# Changing an antibody Fv against a Gleimia EIIB protein

Target, the phosphotransferase system EIIB from Gleimia: MLKKEQVQQLIEALGGSDNIEAVEPCITRLRFEIIDPAKVDVAKLRQPLCYGATVLGKAVQVIVGPEAEILLDDFVEQLG

Starting Fv: VH: EVKLVESGGDLVKPGGSLKLSCAASGFTKSHGYMSWVRQTPDKRLEWVATINRSGDRTYYPDSVKGRFTISRDNAKNTLYLQMSSLKSEDTAMYYCARGTPYSPFIPAYWGQGTTVTVSS VL: DIELTQSPSSLTVTAGEKVTMSCKSSQSLFDSENGIDYLTWYQQKPGQPPKLLIYWASRRVSGVPDRFTGSGSGRDFTLTISSVQAEDLAVYYCQNSVNNTITFGAGTKLELK

Computed backbone of the complex, before any changes:
Amino acid sequence: MLKKEQVQQLIEALGGSDNIEAVEPCITRLRFEIIDPAKVDVAKLRQPLCYGATVLGKAVQVIVGPEAEILLDDFVEQLG
Amino acid sequence: EVKLVESGGDLVKPGGSLKLSCAASGFTKSHGYMSWVRQTPDKRLEWVATINRSGDRTYYPDSVKGRFTISRDNAKNTLYLQMSSLKSEDTAMYYCARGTPYSPFIPAYWGQGTTVTVSS
Amino acid sequence: DIELTQSPSSLTVTAGEKVTMSCKSSQSLFDSENGIDYLTWYQQKPGQPPKLLIYWASRRVSGVPDRFTGSGSGRDFTLTISSVQAEDLAVYYCQNSVNNTITFGAGTKLELK
């Protein structure tokens, strides 16, 4: 899966760009602050899209692997 | 295109109060975290307050905590700063600014500012 | 509180010259958990608000010319302008954003001969 397609699908699974308040990398993870947790499609946050996710209220961490900082560049571009 | 316009700056006496407004336009999404940052006459930049998108979290430096209150009305796309117990060191140009989703505490889009003068 | 010390306070240069300015922090701005240095650079031209140039020490905002380069880590950071142009005349500020706080350096004023 292309990195741009992976990021697009991650944004959709997180409820769209309007549902993401913040994002930052952490080693193999991307840490998201979410506005409405009910819009998060947790079932999609697994292989093949990502290795998994941890959801705690408005905090969502997604395991994307060792290139998390590189994927963040595509997030920055797509989130605006 | 994002546009931020501050208003409400005025001349006030020490101990006085003032409410600043920031009208935001050109953005229906990614309002994100918003901040007030002031520039004093000696050109130093000082952080004043930050609020998240929903308005349920606010952040202040110790210098203004307890005297200033940041708030927002998302239906009106307006940010506010209620200032009380004003001191001469609060004299500055006050900027409204918006962060980005990847760096909420990095003011990325700034207005033109409104001037507050606190003088006896 | 984190204190940022910028040097020099002012520079006077000829167009086309390379310019280097420093921002030093009283504490490390590096977060080992996420690998980010929380250091930002702004440009402020006379009569204008600050404009964001570089975040996370070295990442250029879209639309910022390639001649602007941020570098450094931990406590020591540098902004370099590889070939100064007339429109680069401004005051440059560094900013920390560690632990949901914001502090600014005092600025470096860049002037043309």

The site spans strand residues E21–C26, R31 and E33, helical residues including D18 and L72–L79, and nearby loops. H: and L: mark the antibody's heavy and light chains, each numbered sequentially; unprefixed residues are the target's. All structures and binding outcomes here are computed, not measured. Each mutant is compared with the parent, the best design so far.

## L:E33→D/L:N34→T

L:E33 packs on C26 and salt-bridges R31, while L:N34 grazes E24, P25 and E69. What does changing both do?

The mutant ranks higher and becomes the parent. L:T34 packs on E24 and H:K29 gains contacts with Q78 and L79, perhaps offsetting the lost salt bridge.

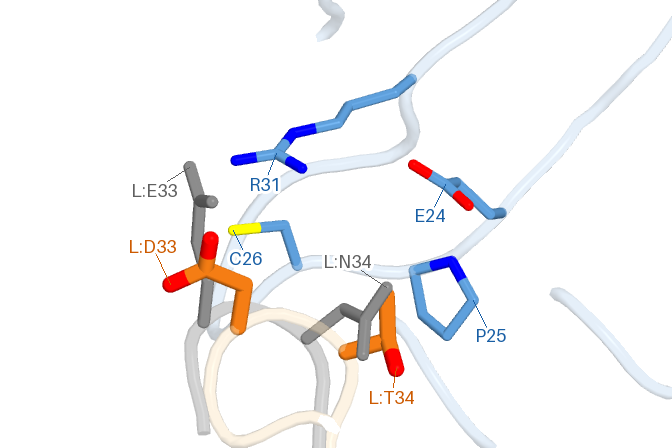
L:N34→T and L:E33→D near E24, P25, C26 and R31, with old side chains gray, new ones orange and target residues blue. Each close-up shows one of several predicted models, with close polar atoms joined by dashes; the text counts only contacts that most of the models share.

## H:T28→F/L:I36→E

H:T28 brushes D18, and L:I36 packs on P25. How do an aromatic ring and an acid fare here?

They rank far lower, with no reliable pose. Replacing a nonpolar contact with charge on an acidic surface may be costly, though either change could be responsible.

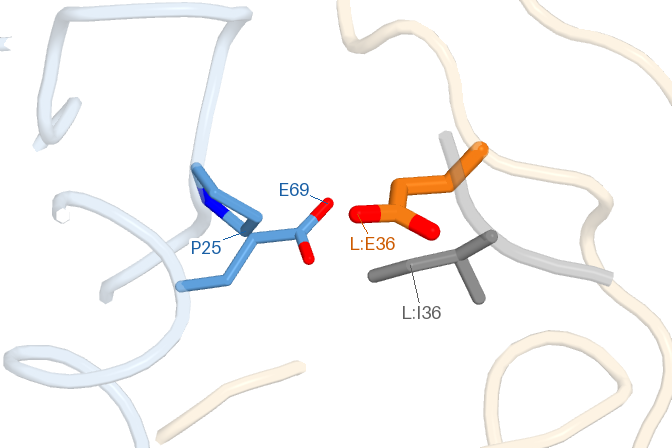
L:I36→E near P25 and E69.

## H:G32→Y/H:R53→K/H:S54→N

H:G32 and H:S54 lightly touch E21, the latter also K58. H:R53 hydrogen-bonds to D18 and E21 and packs on I35. What happens when all three change?

The combination is computed to be strongly unfavorable. No dependable pose emerges, so contacts cannot single out a cause.

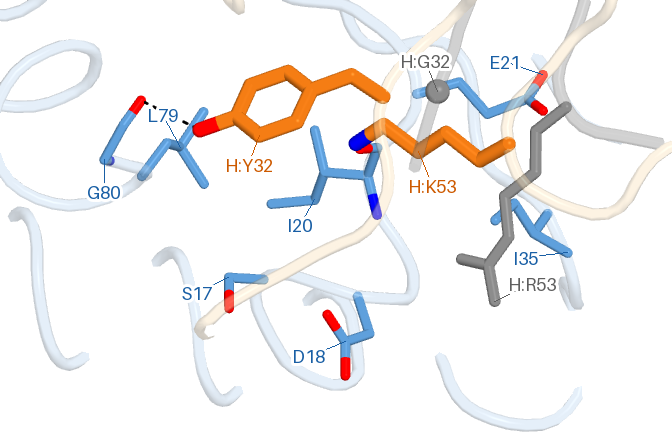
H:R53→K and H:G32→Y near D18, E21 and I35.

## H:H31→N/H:T58→I/H:Y102→I/L:D31→N

Of these four, only H:Y102 steadily touches the target, at V76. Where does this mutant rank?

Far higher, and it becomes the parent. H:I102 packs on both V23 and V76, and H:N52 gains a hydrogen bond to E33. A branched aliphatic side chain plausibly suits the two valines, but the other three changes may contribute indirectly.

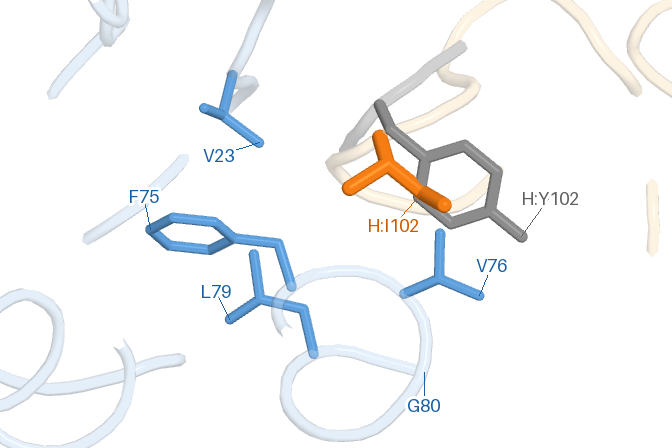
H:Y102→I near V23, F75 and V76.

## H:S30→F/H:P101→D/L:R59→Q

H:S30 and H:P101 make backbone hydrogen bonds to D18 and V23, respectively. H:P101 also packs on L79, and L:R59 salt-bridges D73. What follows from replacing them?

The set is predicted to be highly deleterious and yields no trustworthy pose. Placing an acid against leucine and removing a charge pair are both plausible costs.

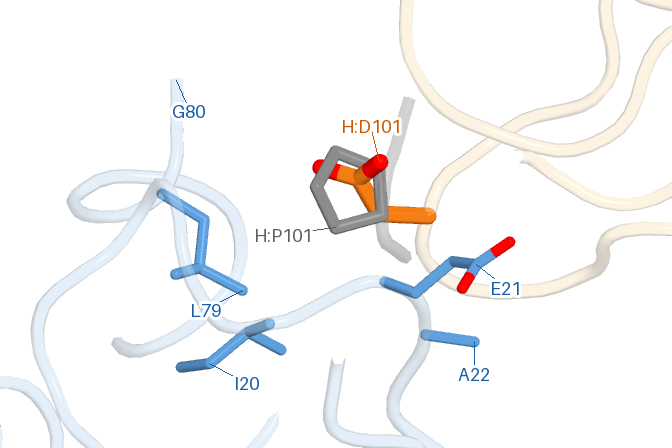
H:P101→D near E21, A22 and L79.

## H:G32→Y

H:G32 has no steady target contact in this parent. What does tyrosine do on its own?

It ranks far worse. The ring finds no lasting partner, and H:N52 loses its bond to E33. The loop may need glycine's small size or backbone freedom.

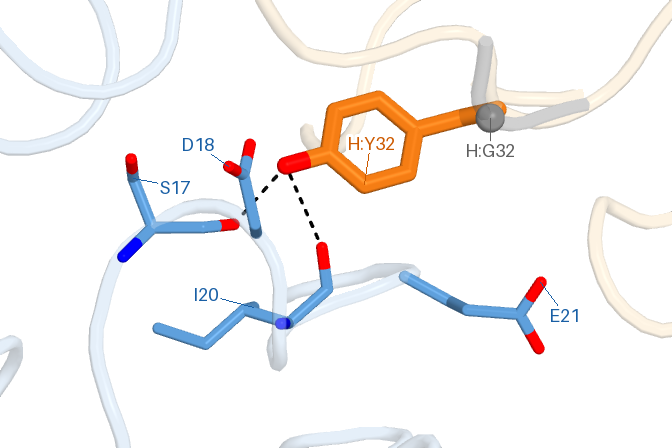
H:G32→Y near S17, D18, I20 and E21.

## H:P101→W/H:I102→Y

H:P101 rests on L79, and H:I102 on V23 and V76. How do two aromatics compare?

The mutant ranks much lower. H:W101 reaches I20, E21, L79 and G80, but H:Y102 no longer packs on V23, and H:S30 and H:N52 lose hydrogen bonds. The rings may displace neighboring loops.

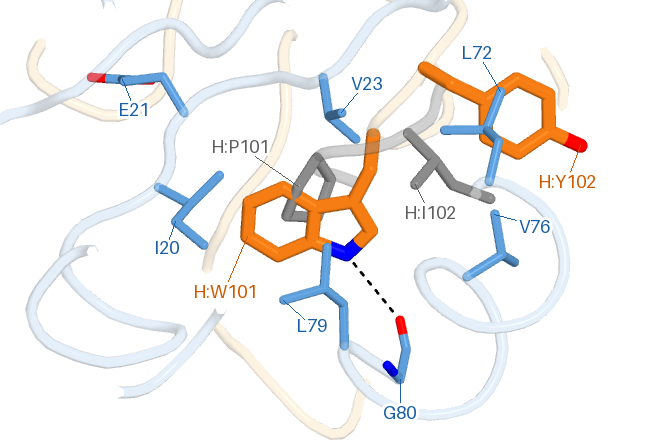
H:P101→W and H:I102→Y near I20, V23, V76 and L79.

## H:Y33→N

H:Y33 packs on E21 and E33 and hydrogen-bonds to the latter. What is the effect of a smaller polar residue?

It is computed to be unfavorable. H:N33 only skims E21, and H:N52 also lets go of E33. Asparagine probably lacks the reach to span both glutamates.

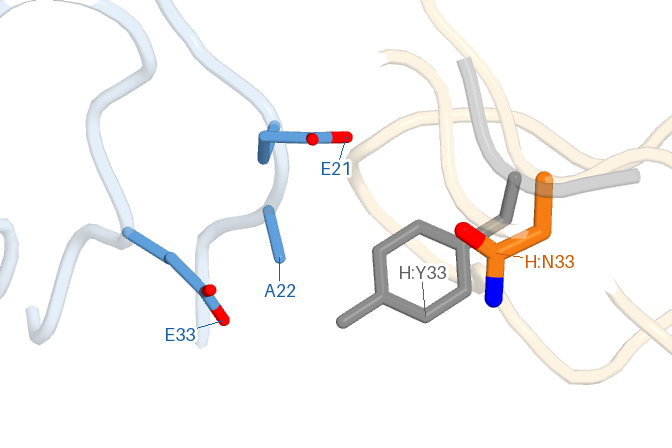
H:Y33→N near E21, A22 and E33.

## H:P101→F/L:D33→I

H:P101 contacts V23 and L79, while L:D33 brushes P25, C26, I27 and R31. How do two large hydrophobic residues fare?

They rank far worse. H:F101 packs on E21, V23, F75 and L79, while L:I33 remains peripheral. As with tryptophan, H:S30 and H:N52 lose hydrogen bonds, suggesting that an aromatic ring fits awkwardly at H:101.

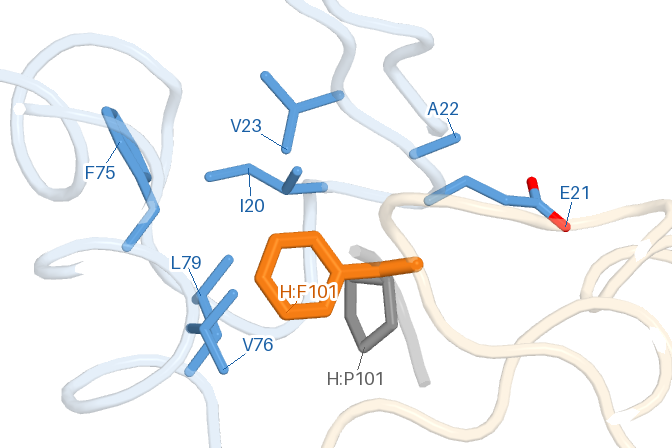
H:P101→F near V23, F75 and L79.

## H:Y33→D/L:R59→Y

H:Y33 lies against E21 and E33, and L:R59 pairs with D73. What comes of changing both?

The pair is predicted to be strongly deleterious, leaving the pose uncertain. Aspartate would likely repel the glutamates, and tyrosine cannot form a salt bridge.

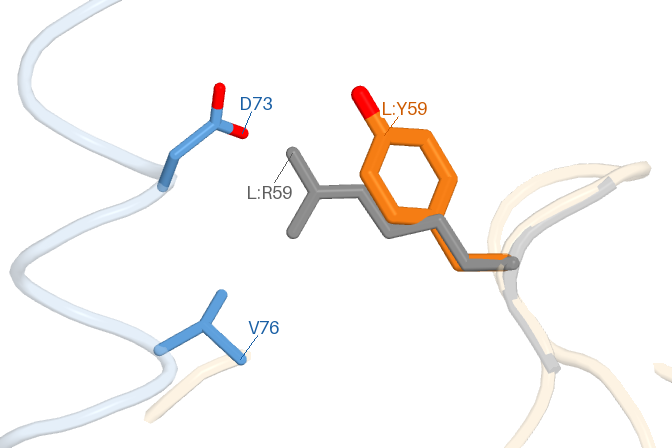
L:R59→Y near D73 and V76, with the mutant laid onto the parent's pose.

## H:T100→I/H:P101→I/L:D37→H

H:T100 packs on G80, H:P101 contacts V23 and L79, and L:D37 has no steady partner. Where does this trio land?

It ranks far better and is carried forward. H:I100 packs on V76. H:I101 packs on A22, F75, V76, L79 and G80 and makes backbone bonds to V23 and G80. H:R98, H:I102 and H:Y109 gain contacts too, while L:H37 makes no steady ones.

Isoleucine seems to fit this nonpolar patch and, unlike proline, has a backbone NH to donate. The individual contributions remain unseparated.

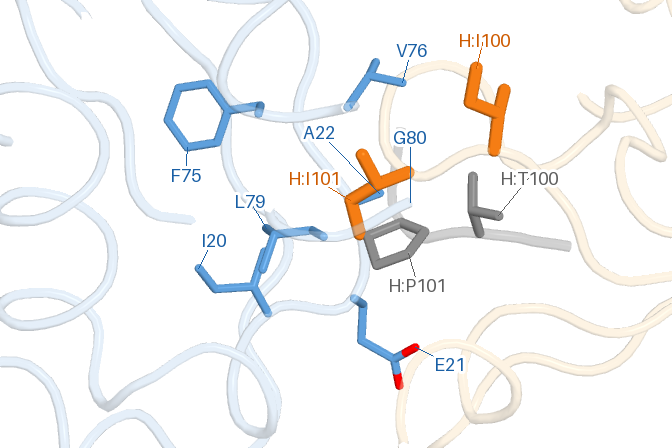
H:P101→I and H:T100→I near A22, F75, V76, L79 and G80.

## H:G32→Y

H:G32 still has no steady partner. How does tyrosine behave in the new parent?

Again it ranks far lower. The antibody adopts a different pose, with no lasting contact from the ring, consistent with an effect on loop shape.

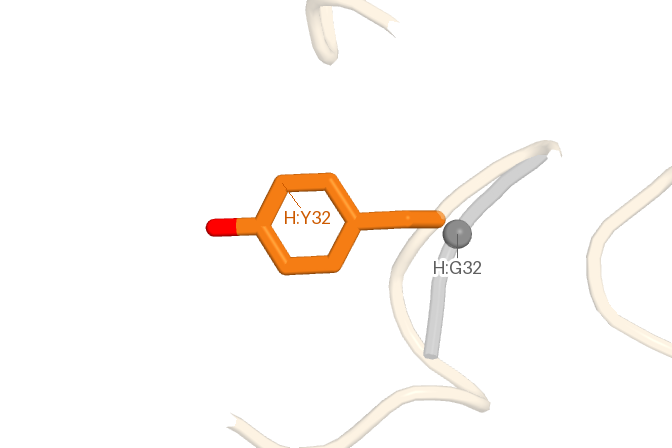
H:G32→Y, with the parent laid onto the mutant's pose and no target residue close enough to draw.

## H:R53→G

H:R53 salt-bridges D18, hydrogen-bonds to its backbone, packs on D18 and I35, and bonds to E21 through its own backbone. What does removing the side chain do?

The change is predicted to be beneficial, giving a new parent. H:G53 keeps the E21 bond, while H:K29 gains hydrogen bonds to the S17 and I20 backbones, and H:N31 to that of D18. Arginine may have been keeping CDR-H1 from settling there.

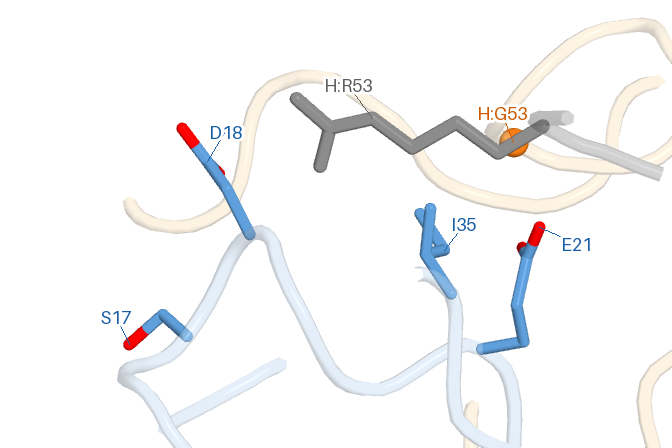
H:R53→G near S17, D18, E21 and I35.

## H:K29→R/H:G53→A/H:I101→P/H:I102→D

H:K29 contacts S17, I20 and L79, and H:G53 bonds to E21. H:I101 and H:I102 cover the nonpolar patch from A22 to L72 and L79. How do four replacements rank?

Much lower. H:R29 loses S17 and H:A53 adds packing on E21. H:P101 retains just V23 and L79, and H:D102 just V76. Reduced hydrophobic packing is a likely cause.

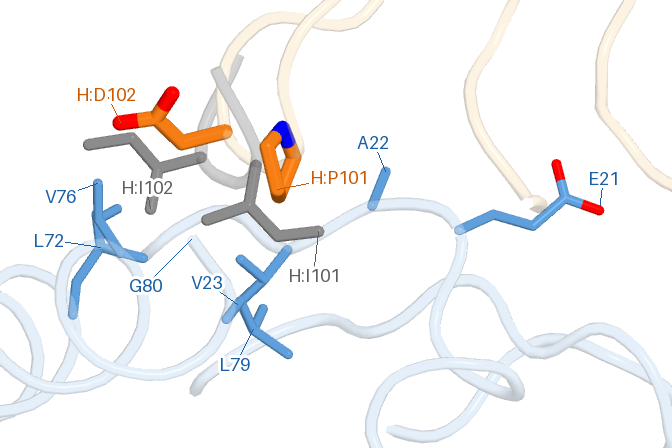
H:I101→P and H:I102→D near V23, L72, V76 and L79.

## H:K29→G/H:N52→D

H:K29 bonds to the S17 and I20 backbones and packs on L79, while H:N52 now hydrogen-bonds to E21. What results from glycine and aspartate?

The mutant is computed to be very unfavorable. H:G29 merely grazes S17 and D18, H:D52 puts negative charge beside E21, and H:S54 loses a bond to that glutamate. Lost anchoring and repulsion probably both matter.

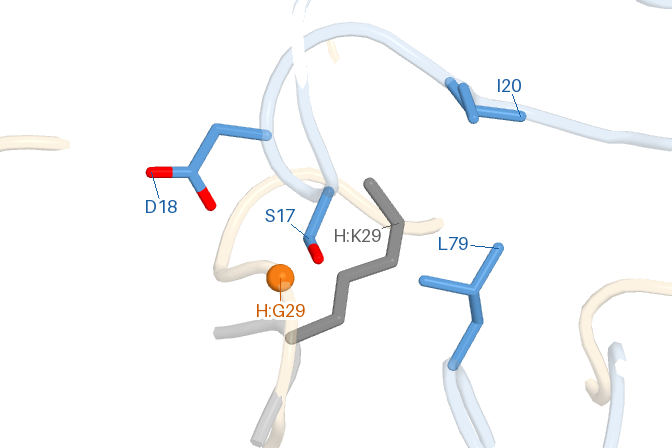
H:K29→G near S17, D18, I20 and L79.

## L:D33→S

In this parent, L:D33 salt-bridges R31. What difference does serine make?

It is predicted to be neutral, and the parent stays. L:S33 hydrogen-bonds to R31, apparently an adequate substitute for the charge pair.

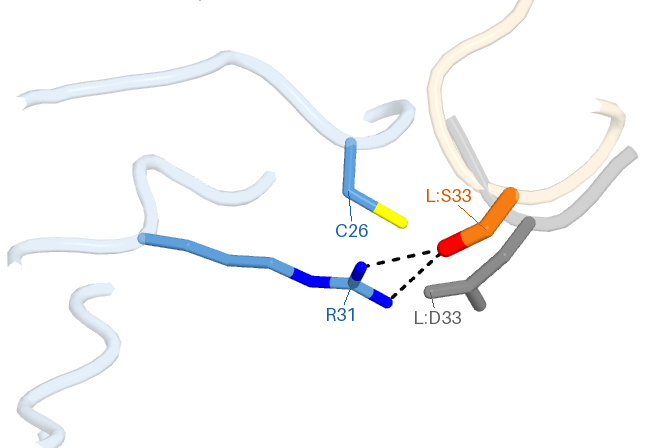
L:D33→S near C26 and R31.

## H:I100→T/H:I101→P/H:I102→D

These three isoleucines all pack on V76, with H:I101 also reaching F75 and L79, and H:I102 reaching L72. How does the loop respond to replacing them?

The mutant ranks far worse. H:T100 has no steady contact, H:P101 keeps only V23 and L79, and H:D102 sets a charge against L72 and V76. H:R98, H:P104 and H:Y109 lose contacts too, suggesting that the isoleucines seat the whole loop.

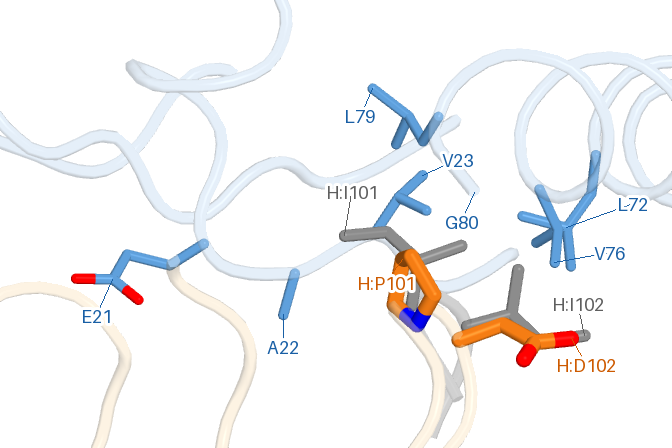
H:I101→P and H:I102→D near V23, L72, V76, L79 and G80.

## The final design

The best design is the H:R53→G mutant, which also carries H:H31→N/H:T58→I/H:T100→I/H:P101→I/H:Y102→I and L:D31→N/L:E33→D/L:N34→T/L:D37→H. It ranks far higher than the start, with a confidently predicted interface.

Final sequences: VH: EVKLVESGGDLVKPGGSLKLSCAASGFTKSNGYMSWVRQTPDKRLEWVATINGSGDRIYYPDSVKGRFTISRDNAKNTLYLQMSSLKSEDTAMYYCARGIIISPFIPAYWGQGTTVTVSS VL: DIELTQSPSSLTVTAGEKVTMSCKSSQSLFNSDTGIHYLTWYQQKPGQPPKLLIYWASRRVSGVPDRFTGSGSGRDFTLTISSVQAEDLAVYYCQNSVNNTITFGAGTKLELK

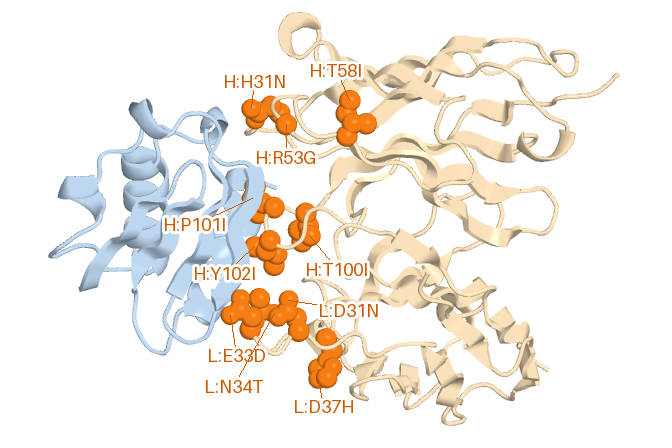
The final complex, with the target pale blue, the antibody pale orange and side chains that differ from the start as orange spheres.

## What this target wants

The predictions favor branched aliphatic side chains at H:100–102, covering A22, V23, L72, F75, V76 and L79, with backbone hydrogen bonds from H:101 to V23 and G80. Mutants placing aromatics or acids at H:101 or H:102 all rank far lower, though each carries several changes.

Around E21 and E33, they favor tyrosine at H:33 and a neutral hydrogen-bonding residue at H:52, and disfavor mutants adding acids there. Glycine is preferred over tyrosine at H:32 and over arginine at H:53, with H:K29 reaching the backbone of S17 and I20.

At the rim, the best design keeps salt bridges from H:D56 to K58, H:R57 to E33 and L:R59 to D73, plus L:I36 and L:W56 against P25, although none is tested alone. Opposite R31, either aspartate or serine at L:33 is predicted to serve.